Mutating a nanobody against the UPF0125 protein EPN38_09120

The target is the UPF0125 protein EPN38_09120 from Rhodanobacteraceae, or possibly one domain of it: MPDAATIRVSVVYAGPQRVFRAEVELPKGSTVAEAIARSRIRESRPDVDIHPDRVGVFARKAALATPLRDGDRVEIYRPLALDPKEARRRRARKG

The starting binder is a nanobody of 113 residues: DVQLVESGGGLVQPGGSLRLSCAASESISRAEFMAWYRQGPGEQRELVAVITSKGYPNYADSVKGRFTISRDNAKNMVYLLMSNLRPEDTAVYYCNRDGIPPWGQGTQVTVSS

Computed backbone of the complex, before any changes:
């Protein structure tokens, strides 16, 4: 097919009770953000907080704007055990 | 379907600034991402900036440090402040929700002396 300009990627989120996993097909050159939106994760997991600092590809931090390649695995990470508000308070006290 | 109308483009000299606006016909408060894309002559559409539903921005490397995306959910508006523009920024700029159709008509930005 001369116009097979799509890629297939997976989107995963390891929740406290079960894993979300979806495989999505996207135009070549699509980004992490587009894969996450296409996965419809917010429809099945409305509690997931999608933050630019907590996404990755193959266990490496990636930006939402990062272009994807065929076969990539997009990962959405949970916040660290430390509350983000508490982390900001710690940084502010030291600053 | 959400209708998106882009505006604010124009002709500007290298090093100049422009502010693009995007008006949405429906509430954008629950959109996972609002984004700006651009498409230059003979090129594929490229994501340049994205902002999450909670207001966290992110940028393509090619525009990082020069472009600022923001959203005003109360007004259903998304903005792109472009600074230090270069000829390679010449493109039609599109606002989009979640990276999926439909696309607006876009707004032309031309950077030339």
């Amino acid at each position: 097919m001369p116009d097979a300009a799509t890629i297939r990627v997976s989107v995963v989120y390891a929740g406290p009770q079960r894993v979300f996993r979806a495989e999505v097909e996207l135009p070549k050159g699509s980004t992490v953000a587009e894969a996450i939106a296409r996965s419809r994760i917010r429809e099945s997991r409305p509690d997931v907080d999608i933050h630019p600092d907590r996404v990755g590809v193959f266990a490496r931090k990636a930006a939402l704007a990062t272009p994807l390649r065929d076969g990539d695995r997009v990962e959405i990470y949970r916040p660290l055990a430390l509350d983000p508000k508490e982390a900001r308070r710690r940084r502010a006290r030291k600053g | 379907d959400v209708q998106l109308v882009e505006s604010g483009g124009g002709l500007v000299q290298p090093g100049g600034s422009l502010r693009l606006s995007c008006a949405a016909s429906e509430s954008i408060s629950r959109a996972e991402f609002m984004a700006w894309y651009r498409q230059g002559p003979g090129e594929q559409r490229e994501l340049v900036a994205v902002i999450t539903s909670k207001g966290y921005p992110n940028y393509a490397d090619s525009v990082k440090g020069r472009f600022t995306i923001s959203r005003d959910n109360a007004k259903n508006m998304v903005y792109l402040l472009m600074s230090n523009l270069r000829p390679e920024d010449t493109a039609v700029y599109y606002c989009n929700r979640d990276g999926i159709p439909p696309w607006g008509q876009g707004t032309q930005v031309t950077v030339s002396s």

The site spans the target's helical residues A33 to R42 and its loops around S30, D49 to P52, and A63 to A65. The binder's CDR1 and CDR2 make most of the initial contacts, joined by framework residues Y37 and L47 and by D98 in CDR3. Residues are numbered sequentially along each chain, with no antibody scheme.

Every structure and every effect on binding here is computed, not measured. Each candidate is made from the best design so far, called the reference, and compared with it.

The first candidate carries P57H in CDR2, where the proline only grazes the target's P52. Predicted affinity falls sharply, and the model cannot place the binder with confidence. So faint a contact hardly explains this, but proline restricts the backbone and may hold the loop in shape.

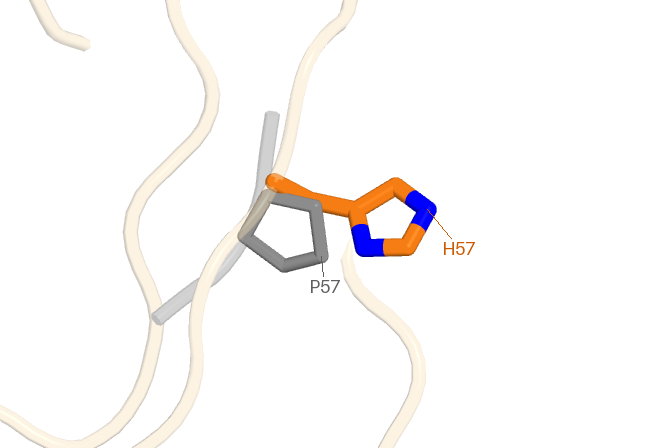
P57H, with the old side chain gray and the new one orange; target residues are blue in these close-ups, though none is near enough to appear here. Dashes in these pictures mark polar contacts in a single prediction; the text follows the consensus of the predictions, so the two can differ.

K54G removes a CDR2 lysine that lies just within reach of the target's D49. The candidate scores far below the reference and has no reliable pose. Glycine may loosen the loop, and it gives up a positive charge near an acidic residue.

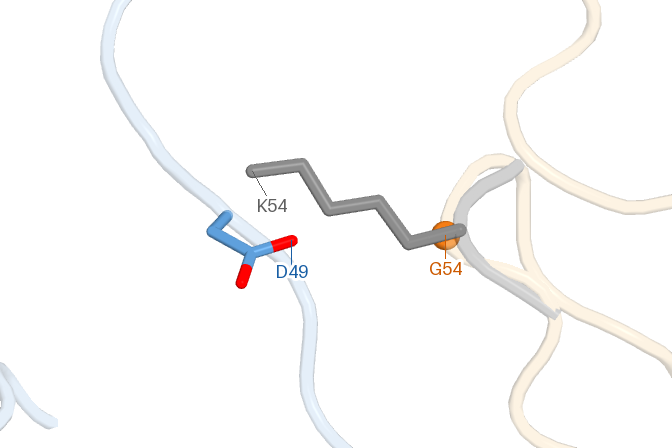
K54G beside the target's D49.

T52Y, Y56V and N58W change CDR2 together. The binder's T52 rests on the target's P52, Y56 covers target H51 and P52, and N58 lies against target L64 while hydrogen bonding to the backbone of L64 and A65. By the model, this candidate is much less likely to bind. Its pose is uncertain. The two new aromatic side chains may crowd the interface, though no single mutation can be blamed.

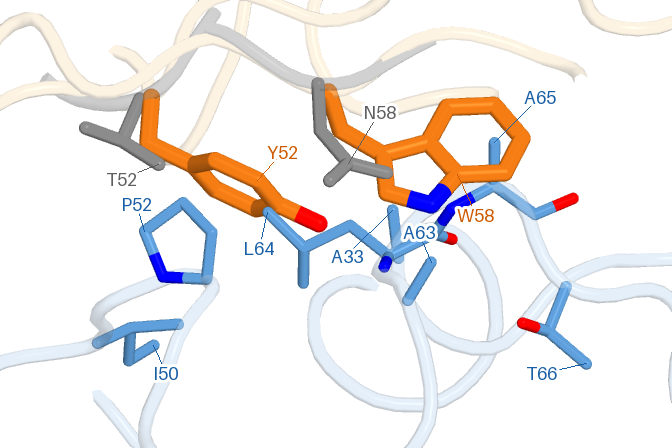
N58W and T52Y laid onto the reference pose, near target residues including I50, P52, L64 and A65.

The next candidate combines Y56H, P57M and N58W, replacing the binder's tyrosine over target H51 and P52, the proline beside it, and the asparagine that bonds to the target backbone. It scores below the reference, with no dependable binding mode. Tryptophan probably cannot reproduce the asparagine's hydrogen bonds, but the other two mutations may also contribute.

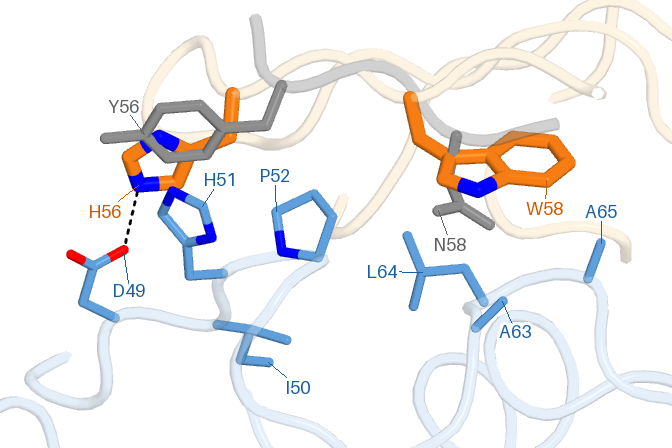
Y56H and N58W near target residues including H51, P52, L64 and A65.

In CDR1, E32G removes a glutamate that lies against the target's R42 and I50. Predicted affinity drops steeply, and no clear pose emerges. Glycine offers neither a chain to rest on the isoleucine nor a charge to complement the arginine, and either loss could matter.

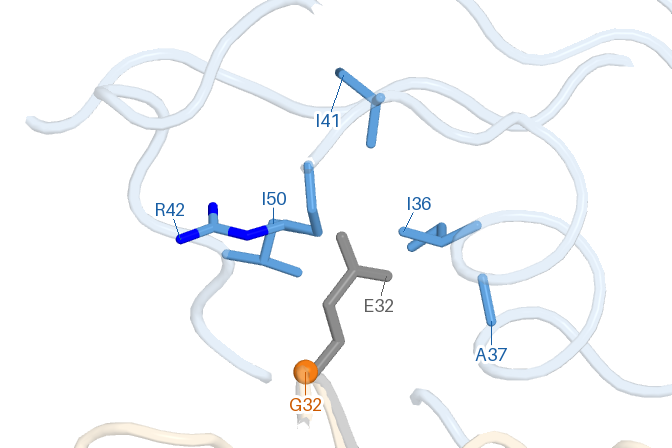
E32G near the target's I36, A37, I41, R42 and I50.

N58T alters only the binder asparagine that bonds to the backbone of target L64 and A65. The modelled interface deteriorates, and the binder's placement becomes uncertain. Threonine is also polar, but it branches close to the backbone and its hydroxyl may not reach the same partners.

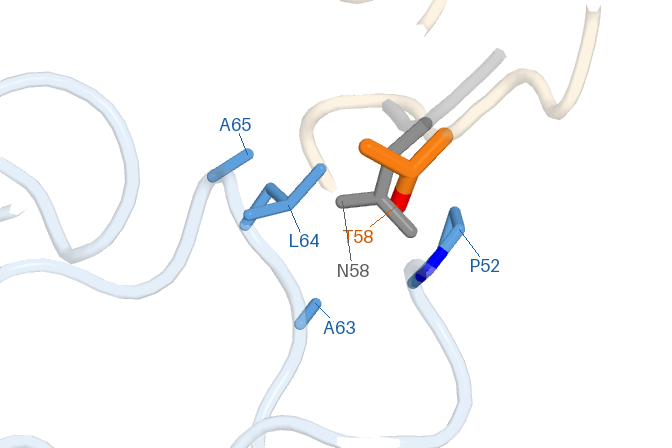
N58T beside the target's P52, A63, L64 and A65.

S53R and N58D in CDR2 now come with G99R in CDR3. The serine only brushes target R42, the asparagine bonds to the backbone of target L64 and A65, and the glycine scarcely meets target E34. Predicted affinity rises greatly, and this candidate becomes the reference.

The binder's R99 now lies along target P27 and E34, forming a salt bridge with E34 and a hydrogen bond with S30. Binder D58, nearly the shape of asparagine, keeps the contact and backbone bond with target L64, while binder R53 sits near the like charge of target R42. R99 is the most plausible source of the gain, although the three mutations are not tested separately.

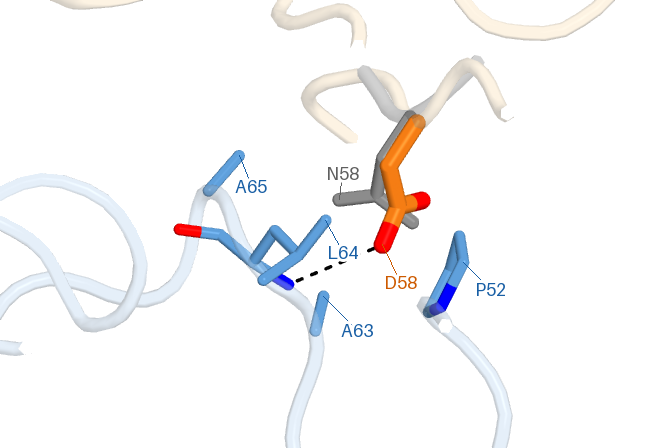
N58D beside the target's P52, A63, L64 and A65.

T52N, R53L and R99H follow. In this reference the binder's T52 lightly touches target I50 and L64, R53 is near target R42, and R99 engages target P27, S30 and E34. The candidate scores far below the reference, and the model finds no convincing pose. Histidine is shorter than arginine and mostly uncharged, so it probably cannot keep the salt bridge, though the CDR2 mutations may share the blame.

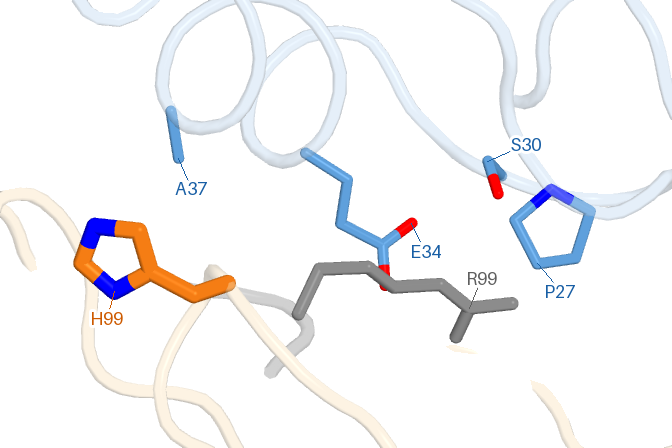
R99H laid onto the reference pose, with the target's P27, S30, E34 and A37.

Y56R replaces the binder tyrosine covering target H51 and P52. Predicted affinity is about unchanged, and the reference stays. The arginine keeps both contacts and adds a salt bridge to target D49. An exposed ion pair may gain little over the interactions with water that it replaces.

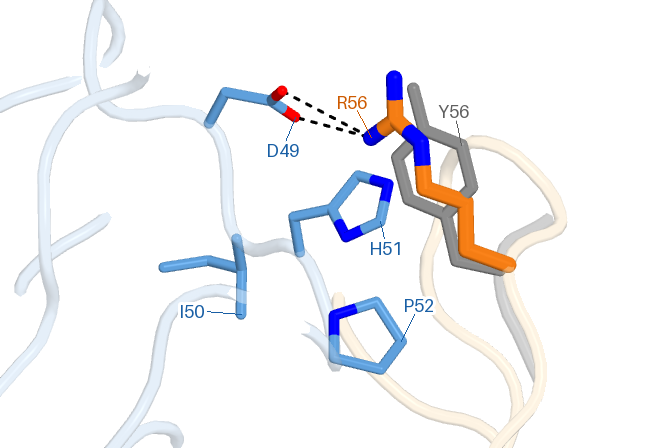
Y56R near the target's D49, I50, H51 and P52.

Another candidate carries F33L, K54R and Y59L. The binder's F33, in CDR1, sits among target A33, I36, A37, I50 and L64. Its K54 forms a salt bridge with target D49 in this reference, and its Y59 skims target A65. The model rates this candidate much less likely to bind and cannot settle its position. Leucine may fill the hydrophobic patch less fully than phenylalanine, but that effect is not isolated.

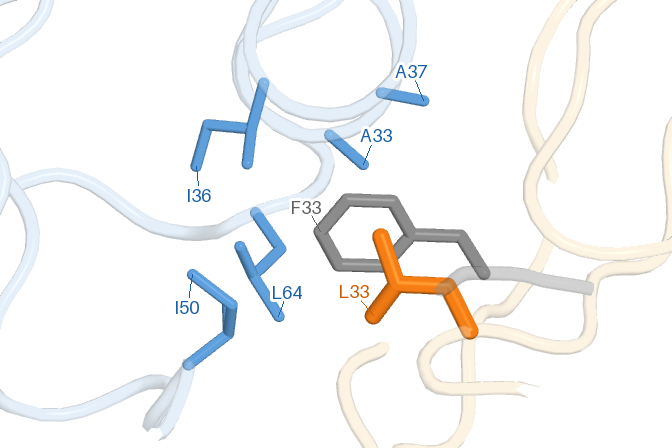
F33L among the target's A33, I36, A37, I50 and L64.

I100K changes a CDR3 isoleucine that has no steady contact with the target. The candidate scores above the reference and takes its place. The lysine lies near target R38, a like charge, so the contacts do not explain the gain. A polar side chain may simply suit an exposed position.

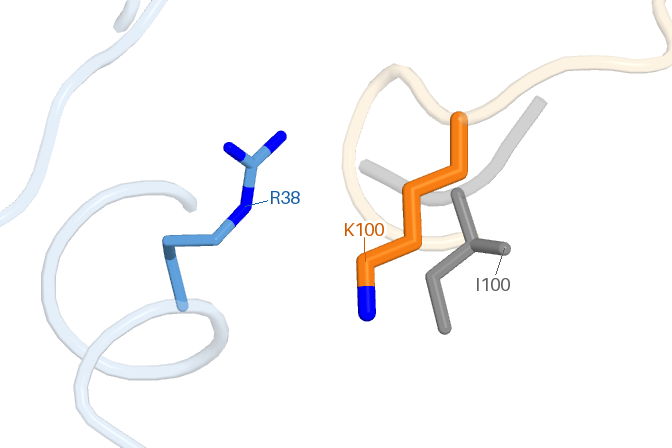
I100K near the target's R38.

E32F, R53Y and D98Y introduce three aromatic rings. The binder's E32 touches target I50 and now forms a salt bridge with R42, its R53 lies near that same arginine, and its D98 rests on target A37. The modelled interface deteriorates badly.

Binder F32 meets target I36 and I50, Y53 lies on target R42 and bonds to the backbone of V48, and Y98 stays on target A37. However, the salt bridge to R42 is gone, as is a hydrogen bond that binder R99 makes to the target's G29 backbone in the reference. The new contacts apparently do not compensate.

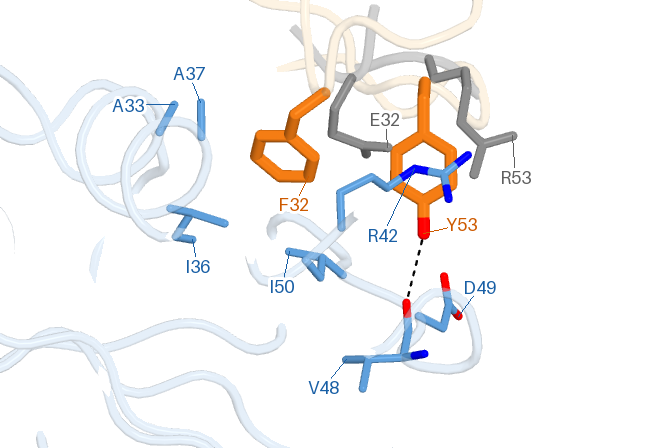
E32F and R53Y near target residues including I36, R42, V48 and I50.

T52M, R99T and K100D replace the binder threonine at the edge of target I50 and L64, the arginine that engages target P27, G29, S30 and E34, and the lysine near target R38. Predicted affinity falls a long way.

Binder T99 keeps only a simple contact with target E34, and D100 has no steady partner. Binder M52 reaches target I50, H51, P52 and L64, while E32 and F33 both lose their hold on target I50. The methionine may displace its neighbours, adding to the likely cost of losing the arginine's polar bonds.

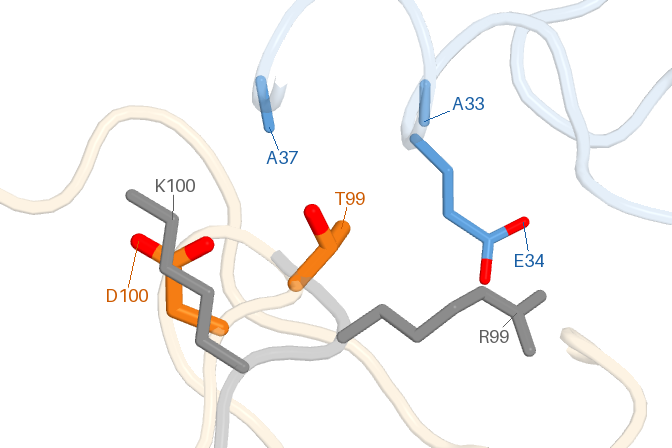
R99T and K100D, with the reference binder laid onto the new pose, near the target's A33, E34 and A37.

Y56L puts leucine in place of the binder tyrosine over target H51 and P52. The modelled interface improves, making this the new reference. Leucine keeps both contacts, and the binder's T52 regains its contact with target P52. A more compact nonpolar side chain may let the loop settle closer than tyrosine or arginine does.

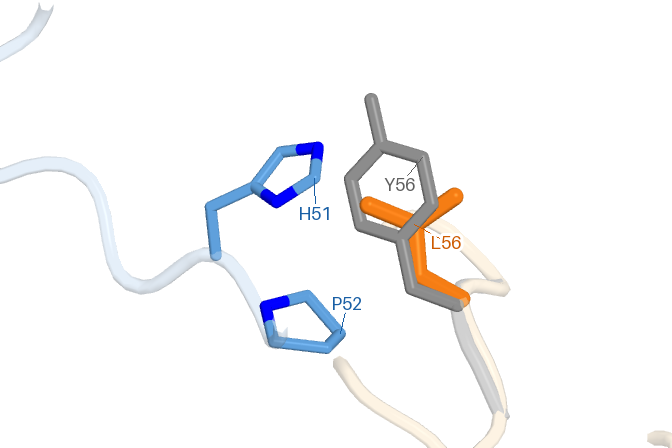
Y56L against the target's H51 and P52.

E32G is now tried in this background, where the binder's glutamate touches target I50 and pairs with R42. The candidate scores far below the reference. Glycine hardly reaches R42, binder F33 loses target A37, binder L47 loses target T31, and binder R53 is no longer close to R42. Binder D98 picks up a salt bridge to R42, evidently too little to compensate. E32 seems to help position the wider interface.

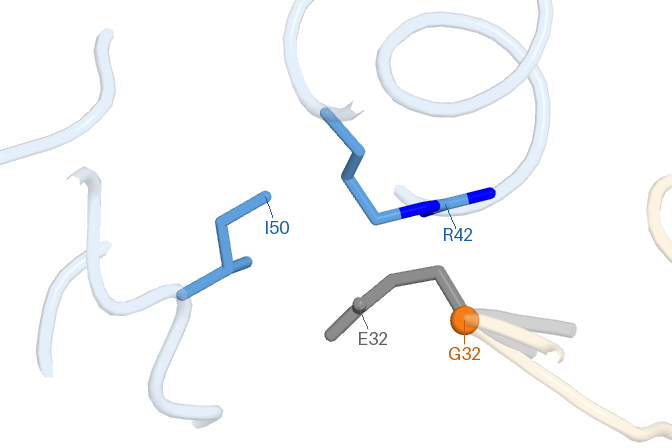
E32G beside the target's R42 and I50.

E32D, Y59P and K100D alter the same binder glutamate, the tyrosine that skims target A65, and the lysine that now only grazes target R38. By the model, binding becomes much less likely.

Binder D32 keeps the salt bridge to target R42 but no longer rests on I50. Binder P59 still skims target A65, D100 has no steady contact, and R99 loses its bond to target G29. Glutamate's length may matter as well as its charge, although backbone strain from the proline or the charge reversal at 100 could also explain the result.

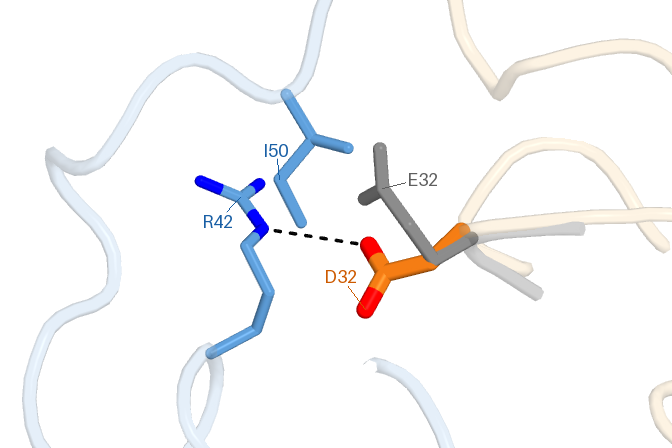
E32D beside the target's R42 and I50.

D58E lengthens by one carbon the binder aspartate that fits against target A63 and L64 and bonds to the L64 backbone. Predicted affinity drops sharply, leaving no trustworthy pose. Since the charge is the same, geometry is the likely cause. Together with N58T, this suggests that the spot requires the size and shape shared by aspartate and asparagine.

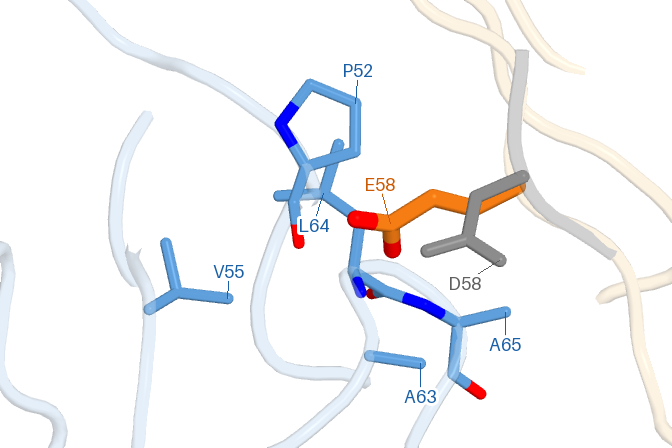
D58E laid onto the reference pose, with the target's P52, V55, A63, L64 and A65.

T52L, L56Y and R99Y replace the binder threonine on target P52, the leucine on target H51 and P52, and the arginine bonded to target G29, S30 and E34. The candidate scores far below the reference.

Binder Y56 keeps the leucine's contacts, and Y99 lies on target A33, E34 and A37 without the arginine's polar bonds. Binder L52 shifts to target I50 and L64, while E32 and F33 lose target I50 and F33 also loses target A33. As with methionine, a larger residue at 52 may intrude on CDR1, though the three effects cannot be separated.

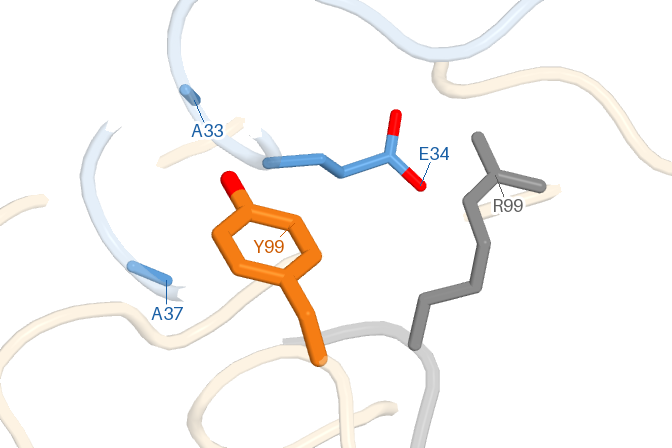
R99Y, with the reference binder laid onto the new pose, near the target's A33, E34 and A37.

The best design overall carries S53R, Y56L, N58D, G99R and I100K. It scores far above the starting nanobody, and its interface is predicted with confidence: DVQLVESGGGLVQPGGSLRLSCAASESISRAEFMAWYRQGPGEQRELVAVITRKGLPDYADSVKGRFTISRDNAKNMVYLLMSNLRPEDTAVYYCNRDRKPPWGQGTQVTVSS

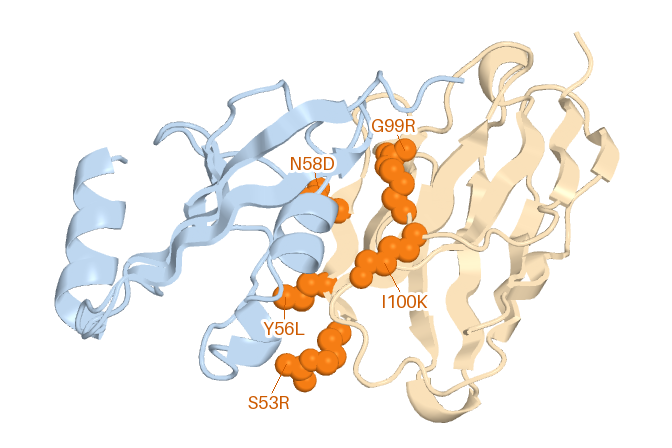
The final complex, with the target pale blue, the binder pale orange and the mutated side chains as orange spheres.

Against this target, the predictions favor a hydrophobic centre ringed by well-fitted polar contacts. In the centre, the binder's F33 covers target A33, I36, A37, I50 and L64, with binder V50 also on L64. Around it, the predictions favor glutamate at binder position 32 to reach both target R42 and I50, aspartate or asparagine at 58 for the target's L64 backbone, and arginine at 99 for target G29, S30 and E34. The binder's Y37 also bonds to that glutamate.

Over the target's H51 and P52, the model prefers leucine at binder position 56, beside a small threonine at 52. It also favors keeping the binder's P57 and its K54, which pairs with target D49. Lysine is preferred to isoleucine at 100, for reasons the contacts leave open.

The predictions argue against glycine at binder positions 32 or 54 and against a longer or beta-branched side chain at 58. Enlarging 52, shrinking F33 and replacing R99 also look unfavorable, though these appear only in combination with other mutations. An added contact or salt bridge is not enough to raise predicted affinity, especially when it comes at the cost of existing ones.